# An antibody Fv against a DUF2288 protein from Bacteriovoracales

The target is a DUF2288 domain-containing protein from Bacteriovoracales, and the sequence used may represent just one of its domains.

Target sequence: MSKELKDKLKEEIDQASWAMLEDHYKRGAVFLVNKVELEDVGVALATDDTQKVKLWLDNEELVKVDEPHQKEWEKTANEKNFKFLIIQPYVLIQLLN

The binder is an antibody Fv with a heavy chain (HC) and a light chain (LC). Numbering runs sequentially along each chain rather than following an antibody scheme.

Starting design: VH: QVQLQQSGPELVKPGVSVKISCKASGYTFTNYRMYWVKQRPGQGLEWIGWIRPRDGATKYNEKFKGKATLTADTSSSTASMQLSSLTSEDSAVYFCARSMIFNFDYWGQGTSVTVSS VL: DIVLTQSPASLAVSLGQRATISCRASESVNDDGLDSLNWYQQKPGQPPKLLIYRASNLQSGIPARFSGSGSRTDFTLTINPVEADDVATYYCQQSNDWSATFGSGTKLEIK

Computed backbone of the complex, before any changes:
Amino acid sequence: MSKELKDKLKEEIDQASWAMLEDHYKRGAVFLVNKVELEDVGVALATDDTQKVKLWLDNEELVKVDEPHQKEWEKTANEKNFKFLIIQPYVLIQLLN
Amino acid sequence: QVQLQQSGPELVKPGVSVKISCKASGYTFTNYRMYWVKQRPGQGLEWIGWIRPRDGATKYNEKFKGKATLTADTSSSTASMQLSSLTSEDSAVYFCARSMIFNFDYWGQGTSVTVSS
Amino acid sequence: DIVLTQSPASLAVSLGQRATISCRASESVNDDGLDSLNWYQQKPGQPPKLLIYRASNLQSGIPARFSGSGSRTDFTLTINPVEADDVATYYCQQSNDWSATFGSGTKLEIK
């Protein structure tokens, strides 16, 4: 039985520091995922599930990373505080618990 | 300014081995799989295998098991491929390519390997 | 193993006209709603360059005259209008479970 797309994307999740994400932030590509599983957002983006993405944007489960985030996270720029998943052209991040 | 810089052309005799390098810059090397692709003159593209630099995991096209060996050195951000027991069938251009989710957005310039008779 | 068959093998198109290149997969490439079918341009002496990813998404820096469409087994790359810089060989590519399969290629020429 082949793996589901969600499980394949979960294999690609890795940890990152803010310093590793900064170039993606500068191009406006970084989105913060709050409580939803990172790979579920990944599947929705990869399959163009615009209804799920709109719902998450509207309820702030998915938030474009902006200057207040950047200012806070650069204080610990070299610590691996995030897990991340790249879904071209976006980079999804989630704070490590 | 992602760049994949491959080592230079190789002219080698049959039966020897060659090692091709691919130095990555402009991105976090450990965040992406690196694929290797073969292209014989006048022919299409054929994947050889990939390596995941963060843990050294590999997968090979069955056709290339025993022919190709993939390694990665995270301290130098360099992926390498060794081709063993070379024959004329191994004469080709070899590319490294950075993998996104199921596609390749950046490619090395290619390394020509010529196996002389 | 999925086999990708491109047609035509070669194509001659007048400047300013539409070029249409087909890629057919031997079985569906759809994976839980994802059609991971990509298109590349390759000029002699150069590596392939990504044009289209996930069937229809235009890669950053690629002109909008390139477009992709299709799903499951039948995919199309469209170049409209064709310009002189488009003389190249075009490949489709699919990856299932981290393998990679390339189409046989379509050579585009200006007539």

The site on the target combines a helical stretch bearing Leu5, Lys8, Leu9, Glu11 and Glu12 with strand residues Asp14, Ala16, Phe84 and Ile86. Helical Met20, Ala46 and Thr47 also contribute, as does a loop carrying Gln88. All structures and binding effects described here are model predictions, not experimental findings. Each design is made from the running best and compared with it.

Design 1. LC Asp97Asn removes a negative charge from CDR-L3, where the aspartate only grazes target Lys8. The design ranks far lower than the start, and the model cannot place the Fv with confidence. So faint a contact does not explain the drop. The carboxylate may attract the lysine at a distance or help organize its own loop.

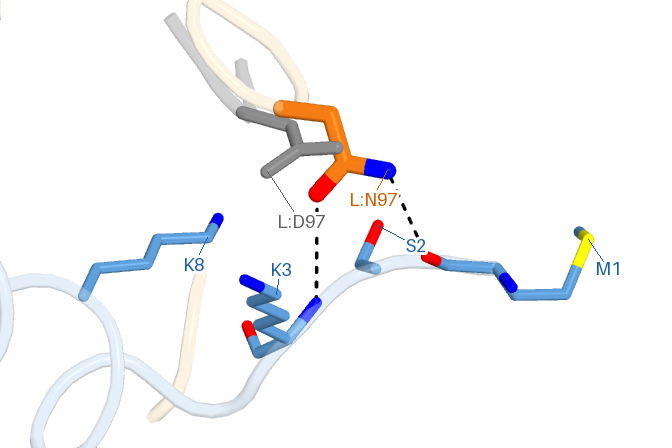
LC Asp97Asn near target Lys3 and Lys8, with the old side chain in gray, the new one in orange and target residues in blue. Only one of the repeated predictions is pictured each time, with dashes for its possible hydrogen bonds; the text follows the consensus of the predictions, so the two can differ.

Design 2. LC Asp32Lys reverses a charge in CDR-L1. The aspartate lies against target Leu5 and hydrogen-bonds to its backbone. By the model, this Fv is far less likely to bind, and no reliable arrangement of the complex emerges. A carboxylate suits the exposed backbone NH groups near the start of a helix, and lysine probably cannot take over that role.

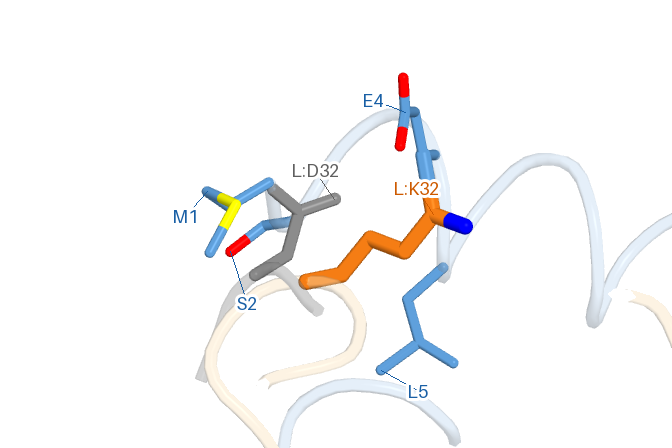
LC Asp32Lys beside target Glu4 and Leu5.

Design 3. LC Asp32Ile puts a branched hydrocarbon in place of the same partner of target Leu5. Its rank falls far below the start, with the docking left uncertain. Isoleucine could in principle nestle against a leucine, but its side chain cannot hydrogen-bond. The polar interaction therefore seems to matter more here than nonpolar contact.

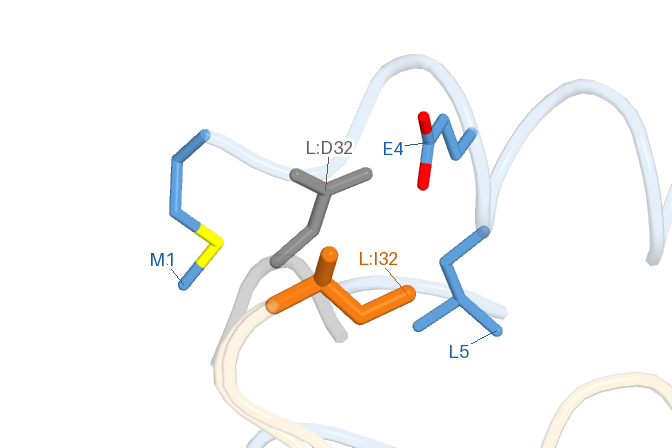
LC Asp32Ile with target Met1, Glu4 and Leu5.

Design 4. LC Asn96Glu introduces an acid in CDR-L3, at a residue that brushes target Lys8. The design ranks lower. Glutamate finds no lasting partner on the target, and HC Phe102 loses its contact with Lys8. A nearby lysine does not guarantee a salt bridge, and the longer side chain may fit this loop less well than asparagine.

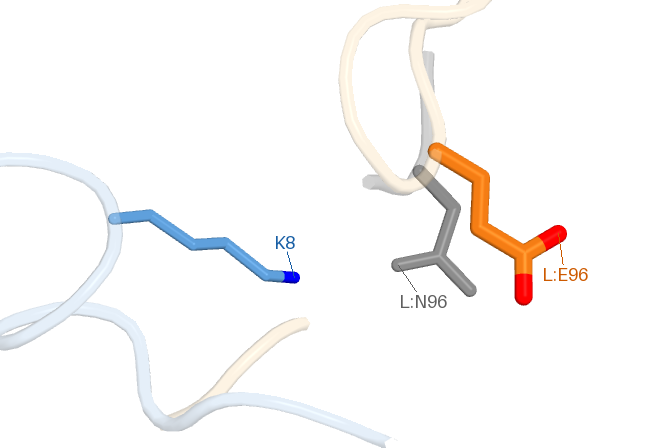
LC Asn96Glu and target Lys8.

Design 5. LC Asp32Tyr exchanges the aspartate at the backbone of target Leu5 for an aromatic ring with a hydroxyl. The model finds binding far less likely and settles on no trustworthy complex. With basic, aliphatic and aromatic replacements all faring alike, the position appears to need a short, negatively charged hydrogen-bond acceptor.

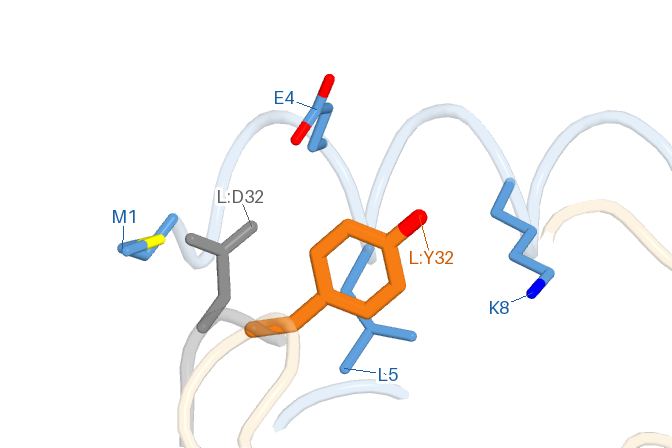
LC Asp32Tyr among target Glu4, Leu5 and Lys8.

Design 6. HC Asn103Pro alters a CDR-H3 residue that hydrogen-bonds to target Gln88. The result ranks far lower, and its position on the target is unresolved. Proline removes both the side-chain amide and the backbone NH while restricting the loop's shape. Either the lost bonding or the new constraint could be responsible.

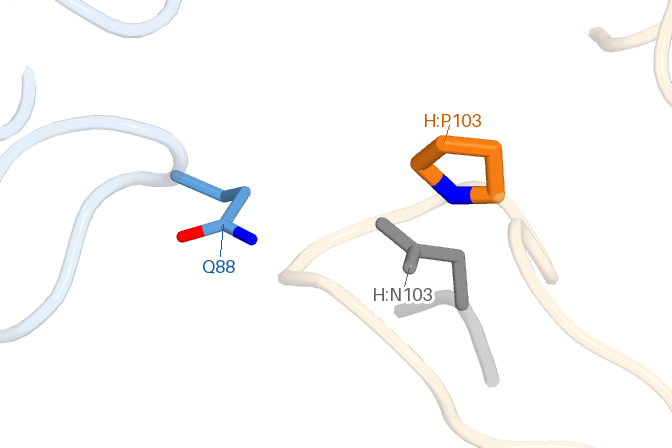
HC Asn103Pro next to target Gln88.

Design 7. LC Tyr53Gln replaces a framework tyrosine that rests against target Gln88. Predicted binding becomes far less likely, with no dependable placement of the Fv. The ring presumably offers a broad, rigid face to the target's glutamine, which a flexible amide cannot reproduce. The starting design remains the running best.

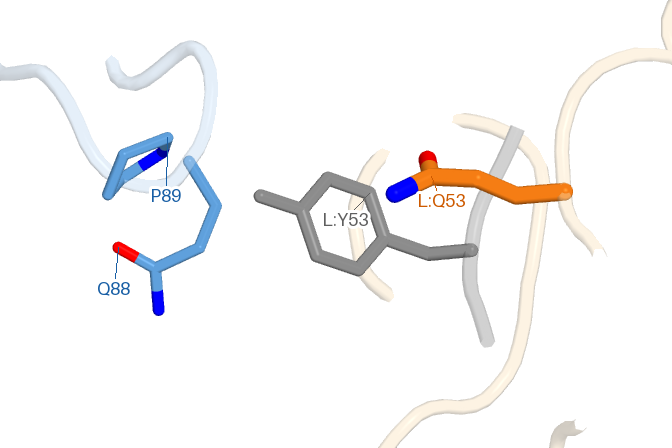
LC Tyr53Gln with target Gln88 and Pro89.

Design 8. HC Asn31Phe places an aromatic side chain in CDR-H1, where asparagine touches target Phe84. This design ranks higher and becomes the running best. The new ring keeps that contact and extends to target Ala16, Met20 and Ile86, probably covering a hydrophobic patch that the small polar residue left exposed. HC Phe102 loses touch with target Lys8, as in design 4, so that contact seems dispensable.

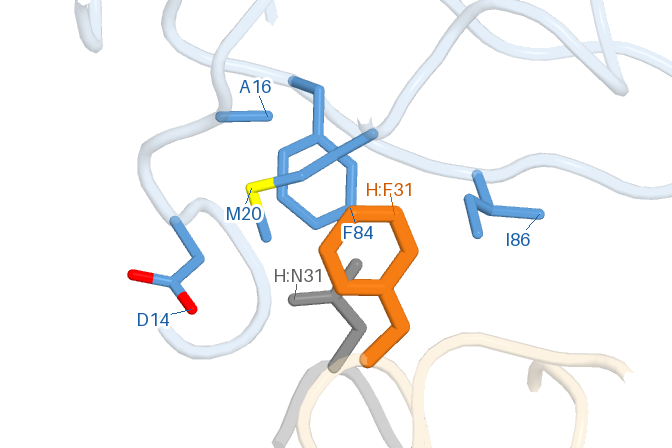
HC Asn31Phe with target Ala16, Met20, Phe84 and Ile86.

Design 9. HC Thr28Val swaps a hydroxyl for a methyl group at a CDR-H1 residue lying against target Met20. By the model, the Fv is more likely to bind, and the mutation is carried forward with HC Phe31. Valine touches the same methionine, while a backbone hydrogen bond between LC Asn96 and target Lys8, present in design 8, disappears. Since threonine and valine have nearly the same shape, the gain plausibly comes from a better chemical match to the nonpolar patch.

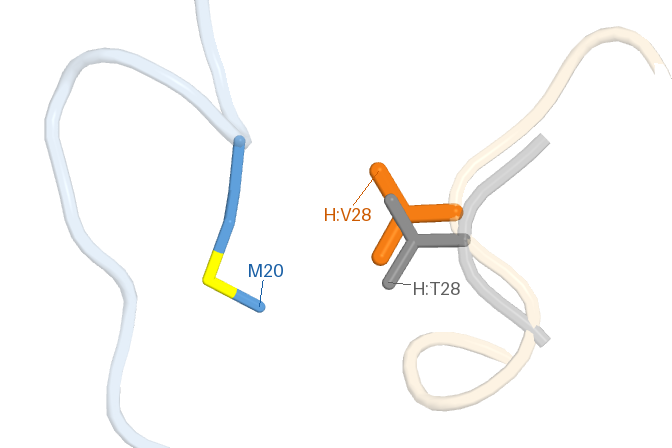
HC Thr28Val beside target Met20.

Design 10. HC Met100Asn shortens a CDR-H3 side chain and makes it polar. In the running best, the methionine leans on target Ile86 and Gln88. The design ranks higher and takes over as the running best, now with HC Val28, Phe31 and Asn100. Asparagine stays against Ile86 and hydrogen-bonds to the backbone of both target residues, and the bond from LC Asn96 to target Lys8 returns. An amide can both donate and accept hydrogen bonds, so it likely satisfies main-chain groups that methionine could only cover.

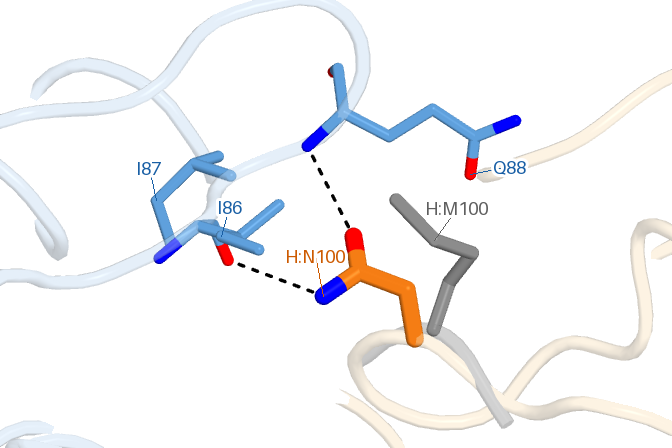
HC Met100Asn along target Ile86, Ile87 and Gln88.

Design 11. HC Arg33Asn replaces the CDR-H1 arginine that forms a salt bridge with target Glu12. The model rates it less likely to bind than design 10. Asparagine scarcely reaches the glutamate, and the LC Asn96 bond to target Lys8 is lost. HC Asn100 gains a hydrogen bond to target Gln88 and LC Asp97 pairs with Lys8, but these evidently do not compensate. Arginine's length and charge both seem suited to this acidic spot.

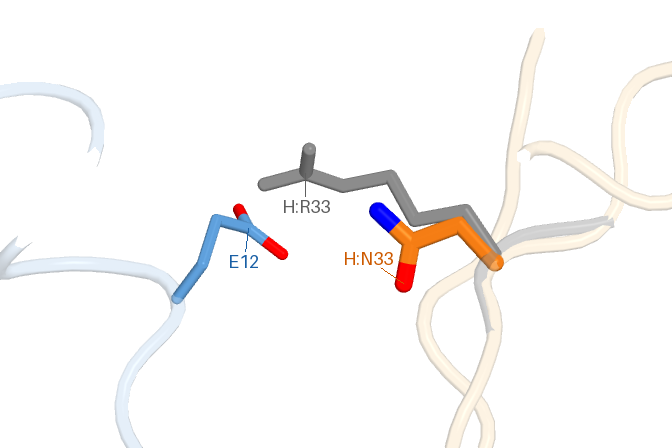
HC Arg33Asn and target Glu12.

Design 12. LC Leu34Val trims a CDR-L1 side chain that contacts target Leu5 and Ala46. It ranks below the running best. Valine keeps both neighbors and adds target Thr47. Elsewhere, HC Phe102 meets target Leu5 and HC Asn100 gains a bond to target Gln88, while LC Asn96 loses its bond to target Lys8. The contacts give no clear reason for the decline, though the shorter, β-branched residue may fill the space less snugly.

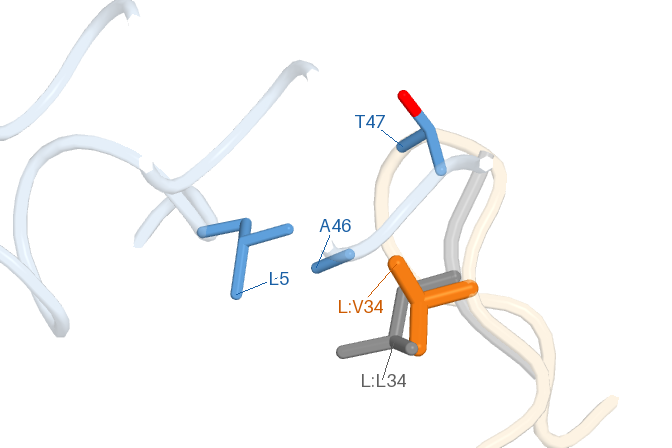
LC Leu34Val among target Leu5, Ala46 and Thr47.

Design 13. HC Phe104Met changes a CDR-H3 residue that has no persistent contact with the target. The rank is essentially unchanged, and design 10 remains the running best. Methionine makes no lasting contact either. One large nonpolar side chain can apparently stand in for another here.

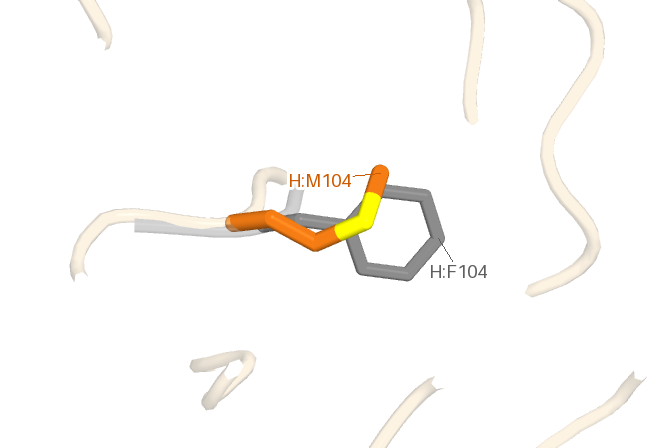
HC Phe104Met, with no target residue close enough to be drawn.

Design 14. LC Gly33Ser adds a side chain to a CDR-L1 position that just skims target Thr47. This Fv is far less likely to bind, by the model. Serine does not engage the target, and target Lys8 loses both its salt bridge with LC Asp31 and its bond with LC Asn96. HC Arg54 also lets go of the target Glu12 backbone. New contacts appear from HC Phe102 to target Leu5 and from LC Trp98 to target Glu11. Glycine may permit a turn that serine strains, displacing the neighboring residues.

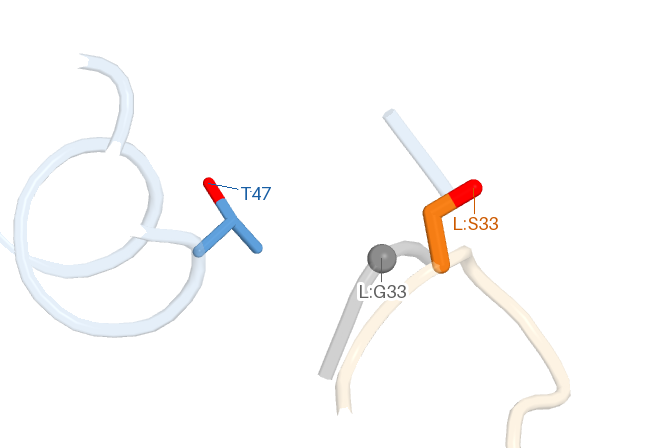
LC Gly33Ser near target Thr47.

Design 15. LC Tyr53Leu substitutes an aliphatic side chain for the framework ring against target Gln88. The design ranks lower. Leucine makes no sustained target contact, LC Gln59 loses its hydrogen bond to Gln88, and HC Arg54 loses its bond to the target Glu12 backbone. HC Asp105 now engages Gln88 and HC Ile101 touches target Ile87. Together with design 7, this suggests that tyrosine's reach and flat face matter, since neither a polar nor a nonpolar substitute matches it.

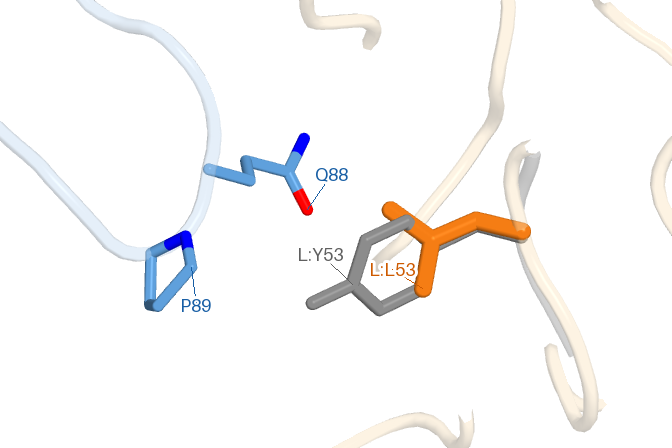
LC Tyr53Leu with target Gln88 and Pro89.

Design 16. LC Arg54Asn shortens a CDR-L2 residue that lies against target Ala46 and hydrogen-bonds to the backbone of target Gln88. Its rank drops far below the running best. Asparagine holds neither contact, and the LC Asn96 bond to target Lys8 also goes. HC Phe102 picks up target Leu5 and Ala46, and LC Asp31 touches Leu5. Arginine probably serves in two ways, offering a long stem for packing and a tip that donates hydrogen bonds.

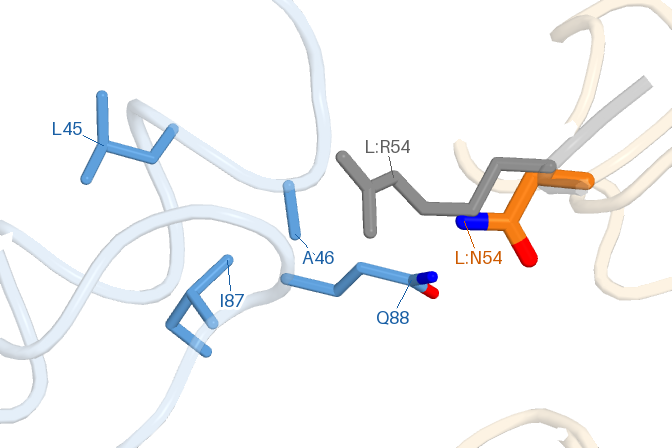
LC Arg54Asn with target Ala46, Ile87 and Gln88.

Design 17. LC Asn96Leu makes a CDR-L3 residue nonpolar. In the running best, its backbone hydrogen-bonds to target Lys8. The model judges binding less likely. Leucine only grazes the lysine, which gains a salt bridge with LC Asp97. Because the lost bond involves the main chain, and glutamate also ranks lower here, asparagine may act indirectly by supporting the loop's conformation.

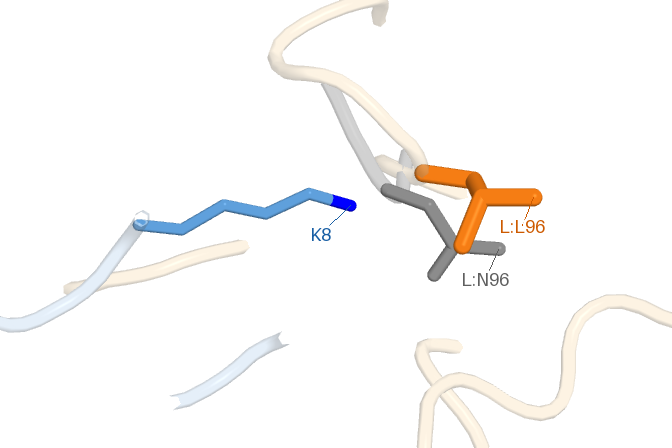
LC Asn96Leu and target Lys8.

The best design overall is design 10, HC Thr28Val + HC Asn31Phe + HC Met100Asn, with the light chain unchanged. It ranks far higher than the start, and the model is confident of its interface.

Final design: VH: QVQLQQSGPELVKPGVSVKISCKASGYVFTFYRMYWVKQRPGQGLEWIGWIRPRDGATKYNEKFKGKATLTADTSSSTASMQLSSLTSEDSAVYFCARSNIFNFDYWGQGTSVTVSS VL: DIVLTQSPASLAVSLGQRATISCRASESVNDDGLDSLNWYQQKPGQPPKLLIYRASNLQSGIPARFSGSGSRTDFTLTINPVEADDVATYYCQQSNDWSATFGSGTKLEIK

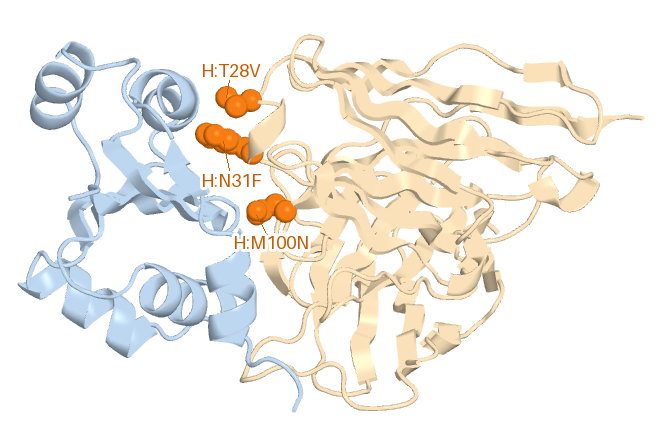
The final complex, with the target in pale blue, the binder in pale orange and the side chains that differ from the start as orange spheres.

The predictions favor nonpolar side chains over the target patch formed by Ala16, Met20, Leu21, Phe84 and Ile86, with phenylalanine at HC 31 spanning it and valine at HC 28 meeting Met20. At the backbone of target Ile86 and Gln88 they favor a short amide, HC Asn100. Gln88 is also held by HC Asn103, the ring of LC Tyr53 and the long side chain of LC Arg54.

Along the target's first helix, the preferred designs match its charges and backbone. HC Arg33 pairs with Glu12, LC Asp31 pairs with Lys8, and LC Asp32 bonds to the main chain of Leu5, with LC Leu34 packed alongside. LC Gly33, Asn96 and Asp97 are best retained despite their modest contacts, whereas HC 104 tolerates methionine. The model argues against shortening HC Arg33, LC Arg54 or LC Leu34, removing the acids at LC 32 and 97, giving up the ring at LC 53, or placing proline at HC 103.